# Designing a minibinder for acetolactate synthase

The target is acetolactate synthase from Paracoccaceae.

Target sequence: MRNTLIKTVALAGLATAPLLAEPLITVPSGQSVRFFEQRDEPESGITRLRFIAPDLASPLKRPSFEDLTLDLEALCLEFGLQKLPPNVRQPVQIIVSLSAQPIEFGIANPDVVQVFEAFSVENETCMLEMF

Starting binder sequence: MEVKLPVKDIQYVVDVVERIKEDYKRKGLGVGVKIIPENENQWGVRVRKNGKTVMFYLSKGEDYVNAYVLAPKDEESQRLAEDFLKTLQENLKQ

Co-folded model of the target and the binder:
């Protein structure tokens, strides 16, 4: 006898993913910031935290240099320290980036404004590496 | 401000920045330079003098390296950015 099980049409392709995967993060400038990606290089002691900040694309909305510096520091302190992977090589570095839009890591796009800073981690604080 | 540096090799630009950094240190000019590797195609350069800080974000283009210059609006910070950019451009011609 032939198996007459009618193939049930799968509805799995109808589910929509949420449009916003990450909540807004509060930063000193008040600009909209969302987490985008973490990339770990533990053998180099580097943890990269990449964020999206759409207002960077607009000269009128872009925070001042001073406010961007405070934003990057706040993201290191309030987001980055808790994201450190185990077994990172000393000295530990957190690199925080803000991009106007998502870009693939390693792909340069000069038309996308991106700012970033490197912090050393000592005593659960983020300090700019000056030299 | 954005400037296109007429150099194809971003690592060469970074190497020139390293030489400028060492020259400033050797001459005791009171100018600090920190190089921040985002990835092989994107580098940050922080320049500090007299309590003023400016940033240069270097990105590899097709036949150039883009420098996005970010500085406070005060005259001293603007001059620091302009002086460093001029020094970088002069050293890239060698």
């Amino acid at each position: 006898m032939r198996n007459t099980l009618i193939k049930t049409v799968a509805l799995a392709g109808l589910a929509t993913a949420p449009l916003l995967a990450e909540p807004l993060i509060t930063v000193p400038s008040g600009q909209s910031v969302r987490f985008f990606e973490q990339r770990d290089e533990p053998e180099s002691g580097i943890t990269r935290l990449r964020f999206i900040a759409p207002d960077l694309a607009s000269p009128l909305k872009r925070p001042s240099f001073e406010d961007l510096t405070l934003d990057l520091e706040a993201l290191c302190l309030e987001f980055g320290l808790q994201k450190l992977p185990p077994n990172v090589r000393q000295p530990v570095q957190i690199i925080v980036s803000l991009s106007a839009q998502p870009i693939e890591f390693g792909i340069a796009n000069p038309d996308v404004v991106q700012v970033f800073e490197a912090f050393s981690v000592e005593n659960e604080t983020c300090m700019l590496e000056m030299f | 401000m954005e400037v296109k540096l007429p150099v194809k090799d971003i690592q060469y630009v970074v190497d020139v920045v390293e030489r400028i950094k060492e020259d400033y240190k050797r001459k005791g000019l009171g100018v600090g330079v920190k190089i921040i590797p985002e990835n092989e195609n994107q580098w940050g350069v922080r320049v500090r003098k007299n309590g003023k800080t400016v940033m240069f974000y270097l990105s590899k283009g097709e036949d150039y390296v883009n420098a996005y210059v970010l500085a406070p609006k005060d005259e001293e910070s603007q001059r620091l950015a302009e002086d460093f950019l001029k020094t970088l451009q002069e050293n890239l011609k060698q």

All structures and outcomes here are computed predictions, not experimental measurements.

## The binder's third strand

The first swap, G44L, replaces a third-strand glycine that only grazes the target's Phe116. Is its predicted effect beneficial, detrimental or neutral? Neutral, so the starting design remains the current lead. Leucine reaches the target's Phe116 and Glu117, but the binder's Ile36 loses both, suggesting that one contact simply displaces another.

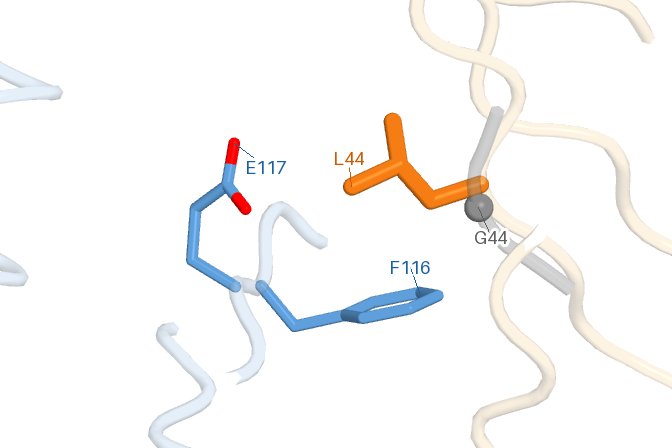
G44L beside the target's Phe116 and Glu117, with the old side chain gray, the new one orange and target residues blue. These views use one predicted model apiece and draw its polar contacts as dashes; the description keeps to bonds found in a majority of the models.

On the same strand, the binder's Arg48 rests against the target's Met130. Does R48Q weaken or strengthen the predicted grip? Neither, and the swap is dropped. Glutamine keeps Met130 and also touches the target's Phe131, so a positive charge seems unnecessary here.

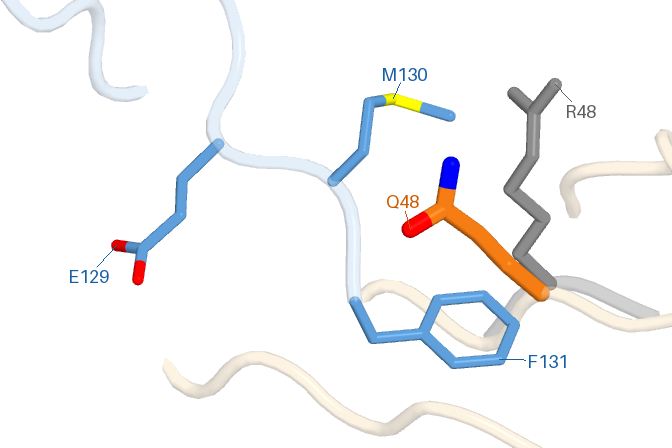
R48Q with the target's Glu129, Met130 and Phe131.

The binder's Gln42, also on this strand, touches the target's Ala108 and hydrogen-bonds to its Gln114. After Q42V, is the binder predicted to bind more or less avidly? More avidly, and this becomes the current lead. Valine gives up the hydrogen bond, keeps Ala108 and adds the target's Phe116, while the binder's Arg46 gains the target's Leu128. A small hydrophobic side chain that favors strands probably suits this nonpolar patch.

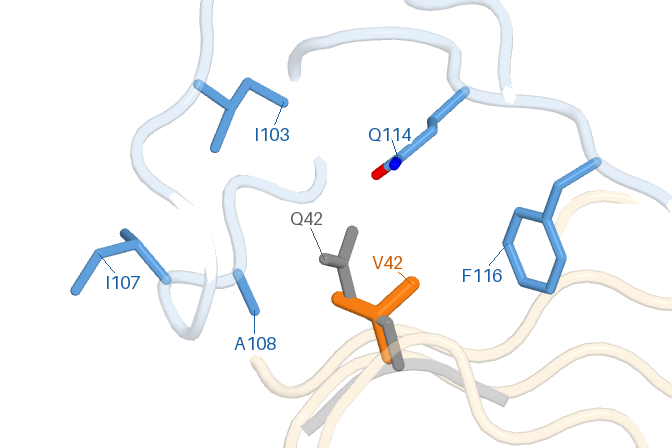
Q42V with the target's Ala108, Gln114 and Phe116.

## Around the target's Phe116 and Pro110

This step combines I36R, N41M and K60R. The binder's second-strand Ile36 lies against the target's Phe116, Glu117 and Ala118, loop residue Asn41 hydrogen-bonds to the target's Gly106 backbone, and fourth-strand Lys60 skims Ala108 and Pro110. Is the combination deleterious to predicted binding? Yes, severely, and it is rejected. Arg36 forms a salt bridge with the target's Glu129 but leaves Phe116 and Glu117. Met41 trades its hydrogen bond for contact with the target's Ile107 and Ala108, and Arg60 stays peripheral. Losing isoleucine's hydrophobic cover may matter, though no swap is isolated.

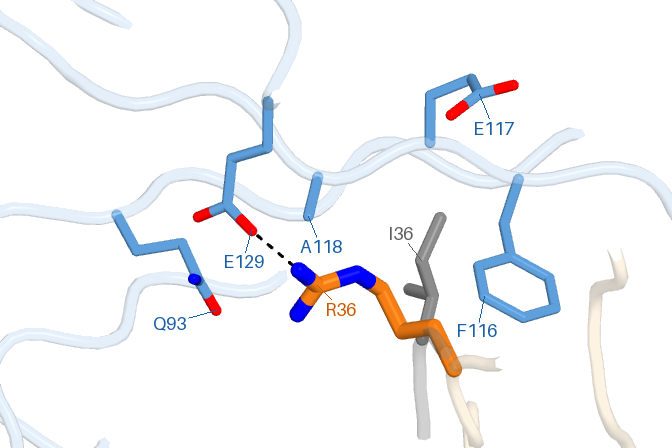
I36R with the target's Phe116, Glu117, Ala118 and Glu129.

Next come E38M, Y57L and Y64L. The binder's second-strand Glu38 bridges to the target's Arg48 and Arg50, hydrogen-bonds to Gln114 and touches Phe116. Fourth-strand Tyr57 covers the target's Val115 and Phe116 and bonds to the latter's backbone, while loop residue Tyr64 meets Pro110. How do these swaps alter predicted recognition? It worsens sharply, so they are discarded. The binder shifts position: Met38 loses the salt bridges, Leu57 keeps only Phe116, and Leu64 has no stable contact. Shedding several contacts at once may unseat it, but the blame cannot be divided.

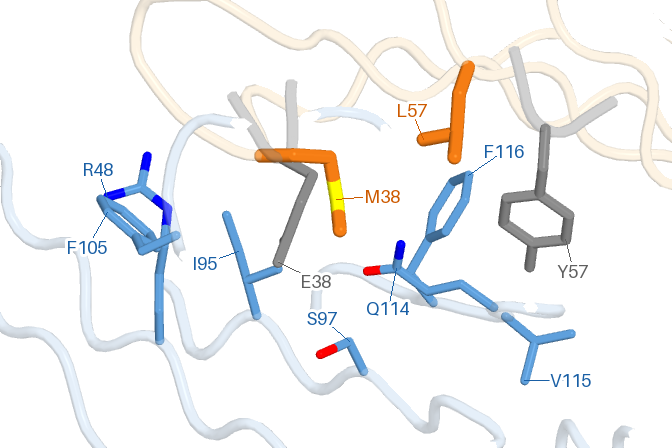
E38M and Y57L with the target's Arg48, Gln114, Val115 and Phe116.

Gly61, in a binder loop, only brushes the target's Pro110. Which label fits G61A: beneficial, detrimental or neutral? The prediction is neutral, and glycine stays. Alanine is equally marginal, and the binder's Tyr64 loses Pro110 at no evident cost.

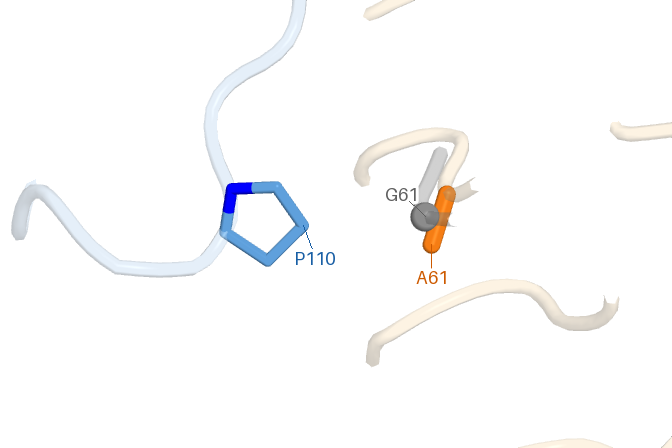
G61A with the target's Pro110.

On the binder's fifth strand, Tyr68 hydrogen-bonds to the target's Arg62 and touches Val113. Does Y68R loosen or tighten the modelled grip? It is essentially unchanged, so the current lead stands. Arginine keeps Val113 and bonds to the target's Pro110 backbone instead, apparently an even exchange.

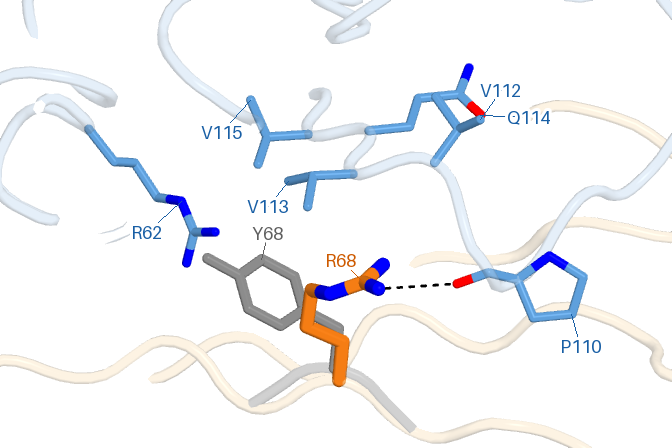
Y68R with the target's Arg62, Pro110 and Val113.

## The flanks, from Phe65 to Phe131

The swaps K34F, N39P and V54I arrive together. On the binder's second strand, Lys34 bridges to the target's Glu129 and touches Phe131, and Asn39 lies against Phe105 and Gly106. Fourth-strand Val54 hardly reaches the target's Phe65. Should we expect more or less avid binding? Far less, and the set is dropped. No reliable binding arrangement emerges, so new contacts cannot be read. Proline lacks a backbone hydrogen-bond donor and could disrupt the strand, but that is conjecture.

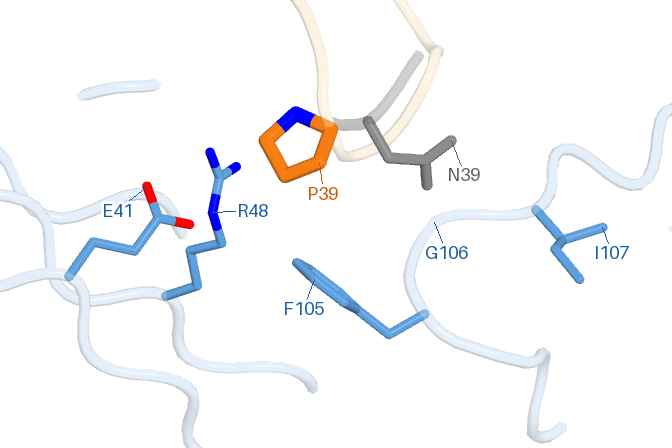
N39P with the target's Phe105, Gly106 and Ile107.

The binder's fourth-strand Met55 touches the target's Phe65 and Glu117. Is M55Q expected to harm binding? Yes, so methionine stays. Glutamine still meets Phe65 and even hydrogen-bonds to Glu117. That bond probably fails to repay the cost of placing a polar amide against an aromatic ring.

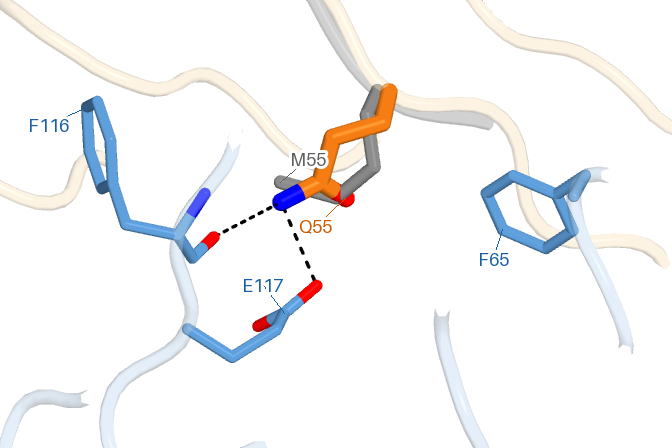
M55Q with the target's Phe65 and Glu117.

Now Y68R returns alongside G32L and L70F. The binder's second-strand Gly32 scarcely meets the target's Phe131. On the fifth strand, Tyr68 contacts the target's Arg62 and Val113, and Leu70 touches Phe65. What happens to predicted recognition? It improves, and all three swaps enter the current lead. Leu32 settles against Phe131, Arg68 again bonds to the Pro110 backbone, and Phe70 spreads across the target's Arg62, Phe65, Leu68 and Val115. Since Y68R alone is neutral, added hydrophobic contact at binder position 32, 70 or both is the likely source.

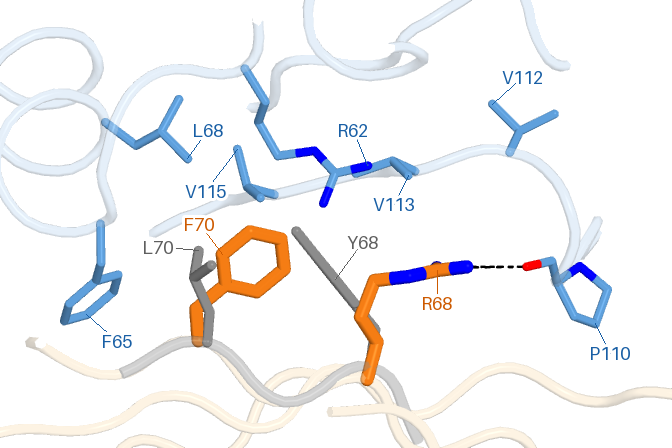
L70F and Y68R with the target's Arg62, Phe65, Leu68, Pro110, Val113 and Val115.

## Around the target's Glu117

This step makes R46Y, R48Y and A71D. The binder's third-strand Arg46 bridges to the target's Glu117, bonds to the Glu129 backbone and touches Leu128 and Phe131. The binder's Arg48 now also meets Phe131, while loop residue Ala71 grazes Phe65. Is the computed effect beneficial, detrimental or neutral? Strongly detrimental, and nothing is kept. Tyr48 retains Phe131 and Asp71 bridges to the target's Arg62. Tyr46 loses its salt bridge and bonds to the target's Phe116 backbone, which the binder's Tyr57 releases. That rearrangement may contribute, though these swaps are tested together.

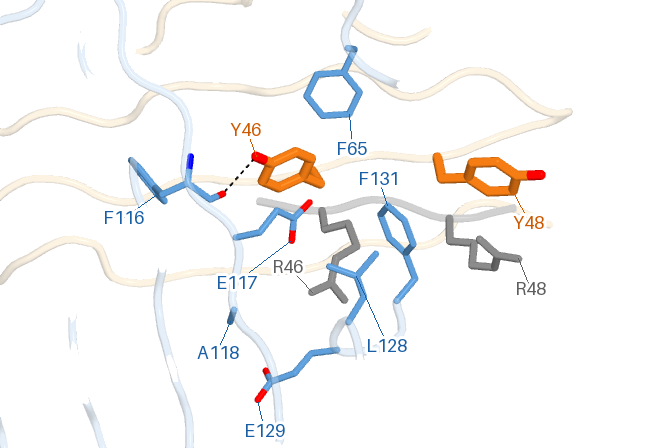
R46Y and R48Y with the target's Phe116, Glu117, Glu129 and Phe131.

Here R46Y accompanies G44M and M55Q. The binder's Arg46 starts paired with the target's Glu117, Gly44 skims Phe116, and Met55 rests on Phe65. Does the predicted grip weaken or strengthen? It weakens greatly, leaving the current lead in place. Met44 reaches the target's Val115 and Phe116, Gln55 keeps Phe65, and Tyr46 again gives up the salt bridge. M55Q is unfavorable alone in an earlier design, so several costs may accumulate.

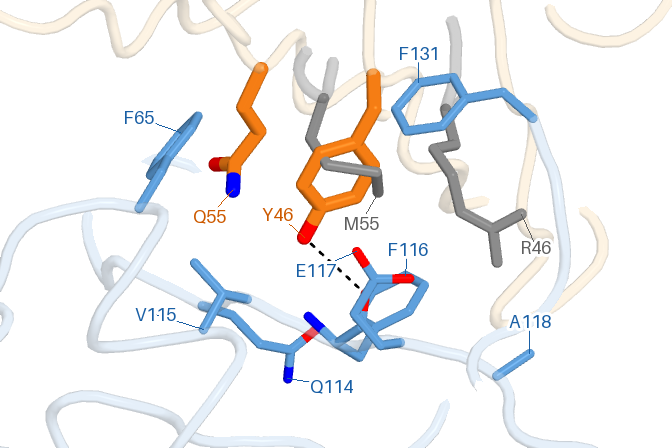
R46Y and M55Q with the target's Phe65, Phe116, Glu117 and Phe131.

Consider N41Q, T53D and Y57N. The binder's Asn41 bonds to the target's Gly106 backbone, fourth-strand Thr53 hardly meets Phe65, and Tyr57 holds Val115 and Phe116. Is modelled binding more or less avid? Apparently neither, and the set is not adopted. Gln41 touches the target's Ala108, Asp53 stays marginal, and Asn57 keeps Phe116 while bonding to the Gln114 backbone. This replacement bond may explain why tyrosine is dispensable here.

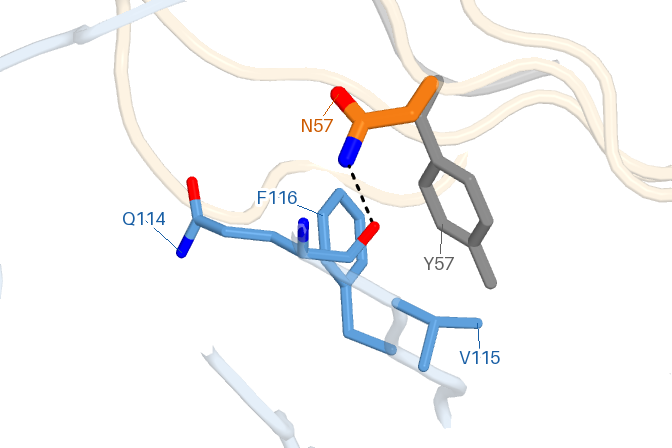
Y57N with the target's Gln114, Val115 and Phe116.

Now R46Y is made alone, replacing the binder arginine that contacts the target's Glu117, Leu128, Glu129 and Phe131. Is it deleterious to predicted binding? Yes, though less so than either combination containing it, and arginine stays. Tyrosine touches Glu117 and Phe131 and takes over the Phe116 backbone bond from the binder's Tyr57. The binder's Lys34 switches its salt bridge from Glu129 to Glu117, apparently without making up the loss. Arginine's charge and reach seem better suited to this acidic spot.

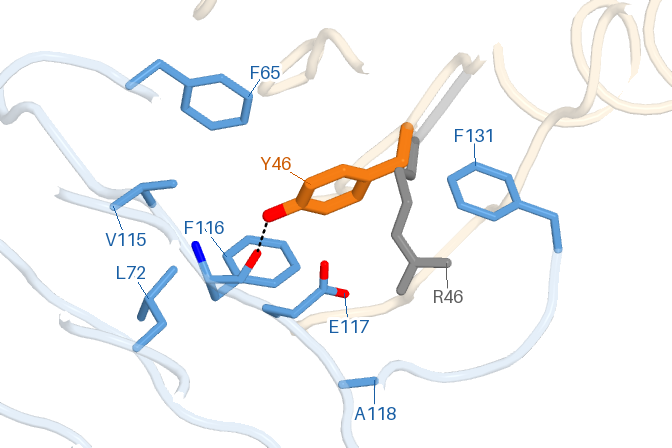
R46Y with the target's Phe116, Glu117 and Phe131.

## The target's Phe65 patch and Phe105 loop

This step joins E2L, K60N and F70Y. The binder's first-strand Glu2 and its Lys60 sit at the fringe of the target's Pro110, while Phe70 covers the target's Arg62, Phe65, Leu68 and Val115. How does computed recognition change? It worsens greatly, and the swaps are rejected. Leu2 makes no lasting contact, Asn60 remains peripheral, and Tyr70 loses Arg62 and Leu68. The added hydroxyl may fit this largely hydrophobic patch poorly, although effects of the other swaps cannot be excluded.

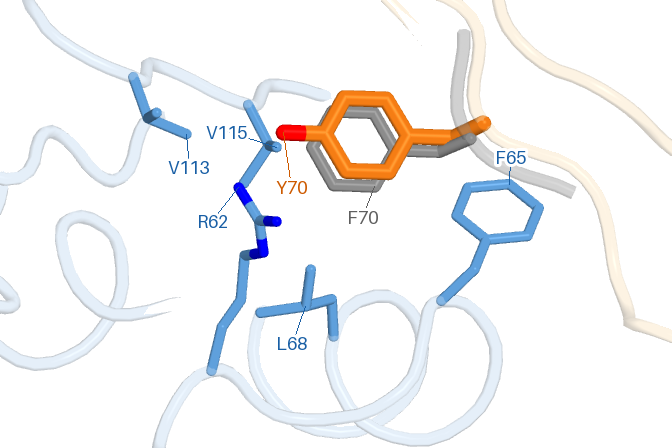
F70Y with the target's Arg62, Phe65, Leu68 and Val115.

Next are L32H, N39F and N41Y. The binder's Leu32 touches the target's Phe131, Asn39 meets Phe105 and Gly106, and Asn41 bonds to the Gly106 backbone. Would you label the predicted effect beneficial, detrimental or neutral? Detrimental, so the current lead stands. His32 and Phe39 keep the same partners, Tyr41 drifts nearly out of contact, and the binder's Arg46 and Arg48 both lose Phe131. Poorer cover of that ring may matter, but the contacts single out no swap.

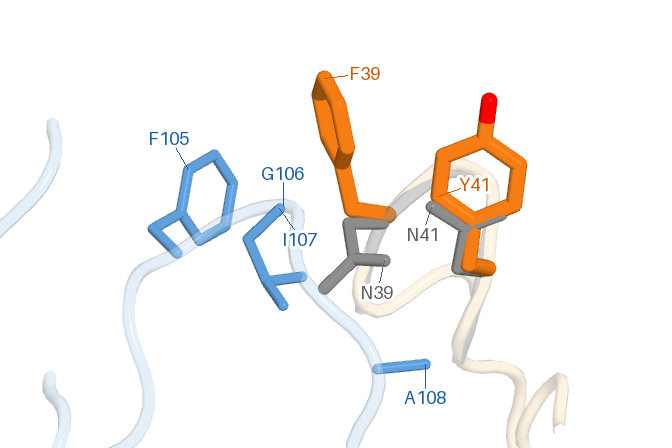
N39F and N41Y with the target's Phe105, Gly106 and Ala108.

With N39T, F70M and A71W, the binder changes Asn39 beside the target's Phe105 and Gly106, Phe70 across the Phe65 patch, and Ala71 at that patch's edge. Is the expected grip weaker or stronger? Much weaker, and none is carried forward. Thr39 keeps its partners, but Met70 leaves the patch and only skims the target's Gln114. Trp71 picks up the target's Arg62 and Val115, probably an incomplete substitute for the lost ring.

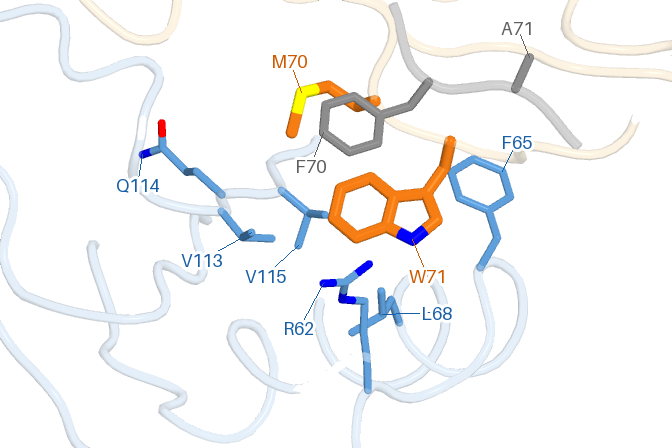
F70M and A71W, with the old binder laid onto the new pose, near the target's Arg62, Phe65, Leu68 and Val115.

## Beside the target's Arg48 and Arg50

The binder's Glu38 forms salt bridges with both of these arginines, hydrogen-bonds to the target's Gln114 and touches Phe116. After E38L, is predicted binding more or less avid? It looks unchanged, and glutamate stays. Leucine loses the polar side-chain contacts but keeps Phe116 and the backbone bond to the target's Arg48. The salt bridges thus seem replaceable, which cautions against blaming their loss for the earlier result with E38M.

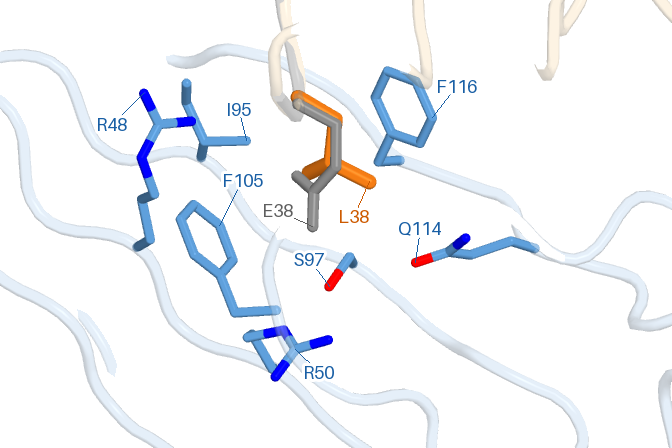
E38L with the target's Arg48, Arg50, Gln114 and Phe116.

## What the target wants

The best design carries G32L, Q42V, Y68R and L70F. It is predicted to bind far better than the start, with a confidently modelled interface.

Final binder sequence: MEVKLPVKDIQYVVDVVERIKEDYKRKGLGVLVKIIPENENVWGVRVRKNGKTVMFYLSKGEDYVNARVFAPKDEESQRLAEDFLKTLQENLKQ

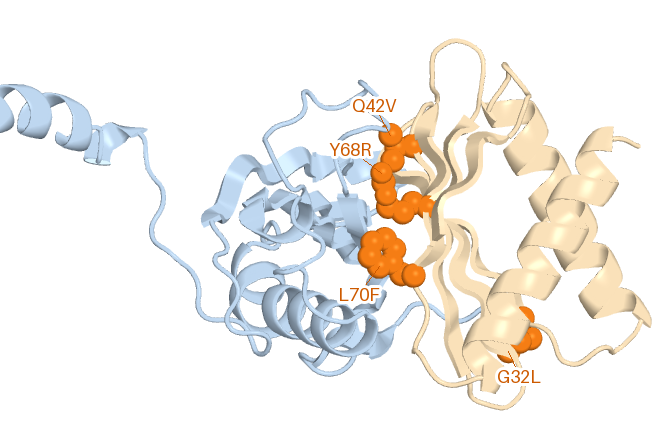
The whole final complex, with the target pale blue, the binder pale orange and side chains that differ from the start as orange spheres.

The predictions favor hydrophobic cover for the target's aromatic residues. Single swaps support valine at binder position 42, against the target's Ala108 and Phe116, and methionine over glutamine at 55, against Phe65. Combined swaps suggest, less certainly, phenylalanine at 70 for the Phe65 patch, leucine at 32 for Phe131, and isoleucine at 36 for Phe116.

Among charged residues, the best-supported preference is for the binder's Arg46, paired with the target's Glu117. Binder positions 38, 44, 48, 61 and 68 each tolerate an alternative, and 57 accepts asparagine in one combination.

The predictions argue against tyrosine at binder position 46 and glutamine at 55. They also urge caution with arginine at 36, proline at 39, and tyrosine or methionine at 70, each seen only in unfavorable combinations. A new hydrogen bond or salt bridge does not by itself promise better predicted binding, so weigh it against what it displaces.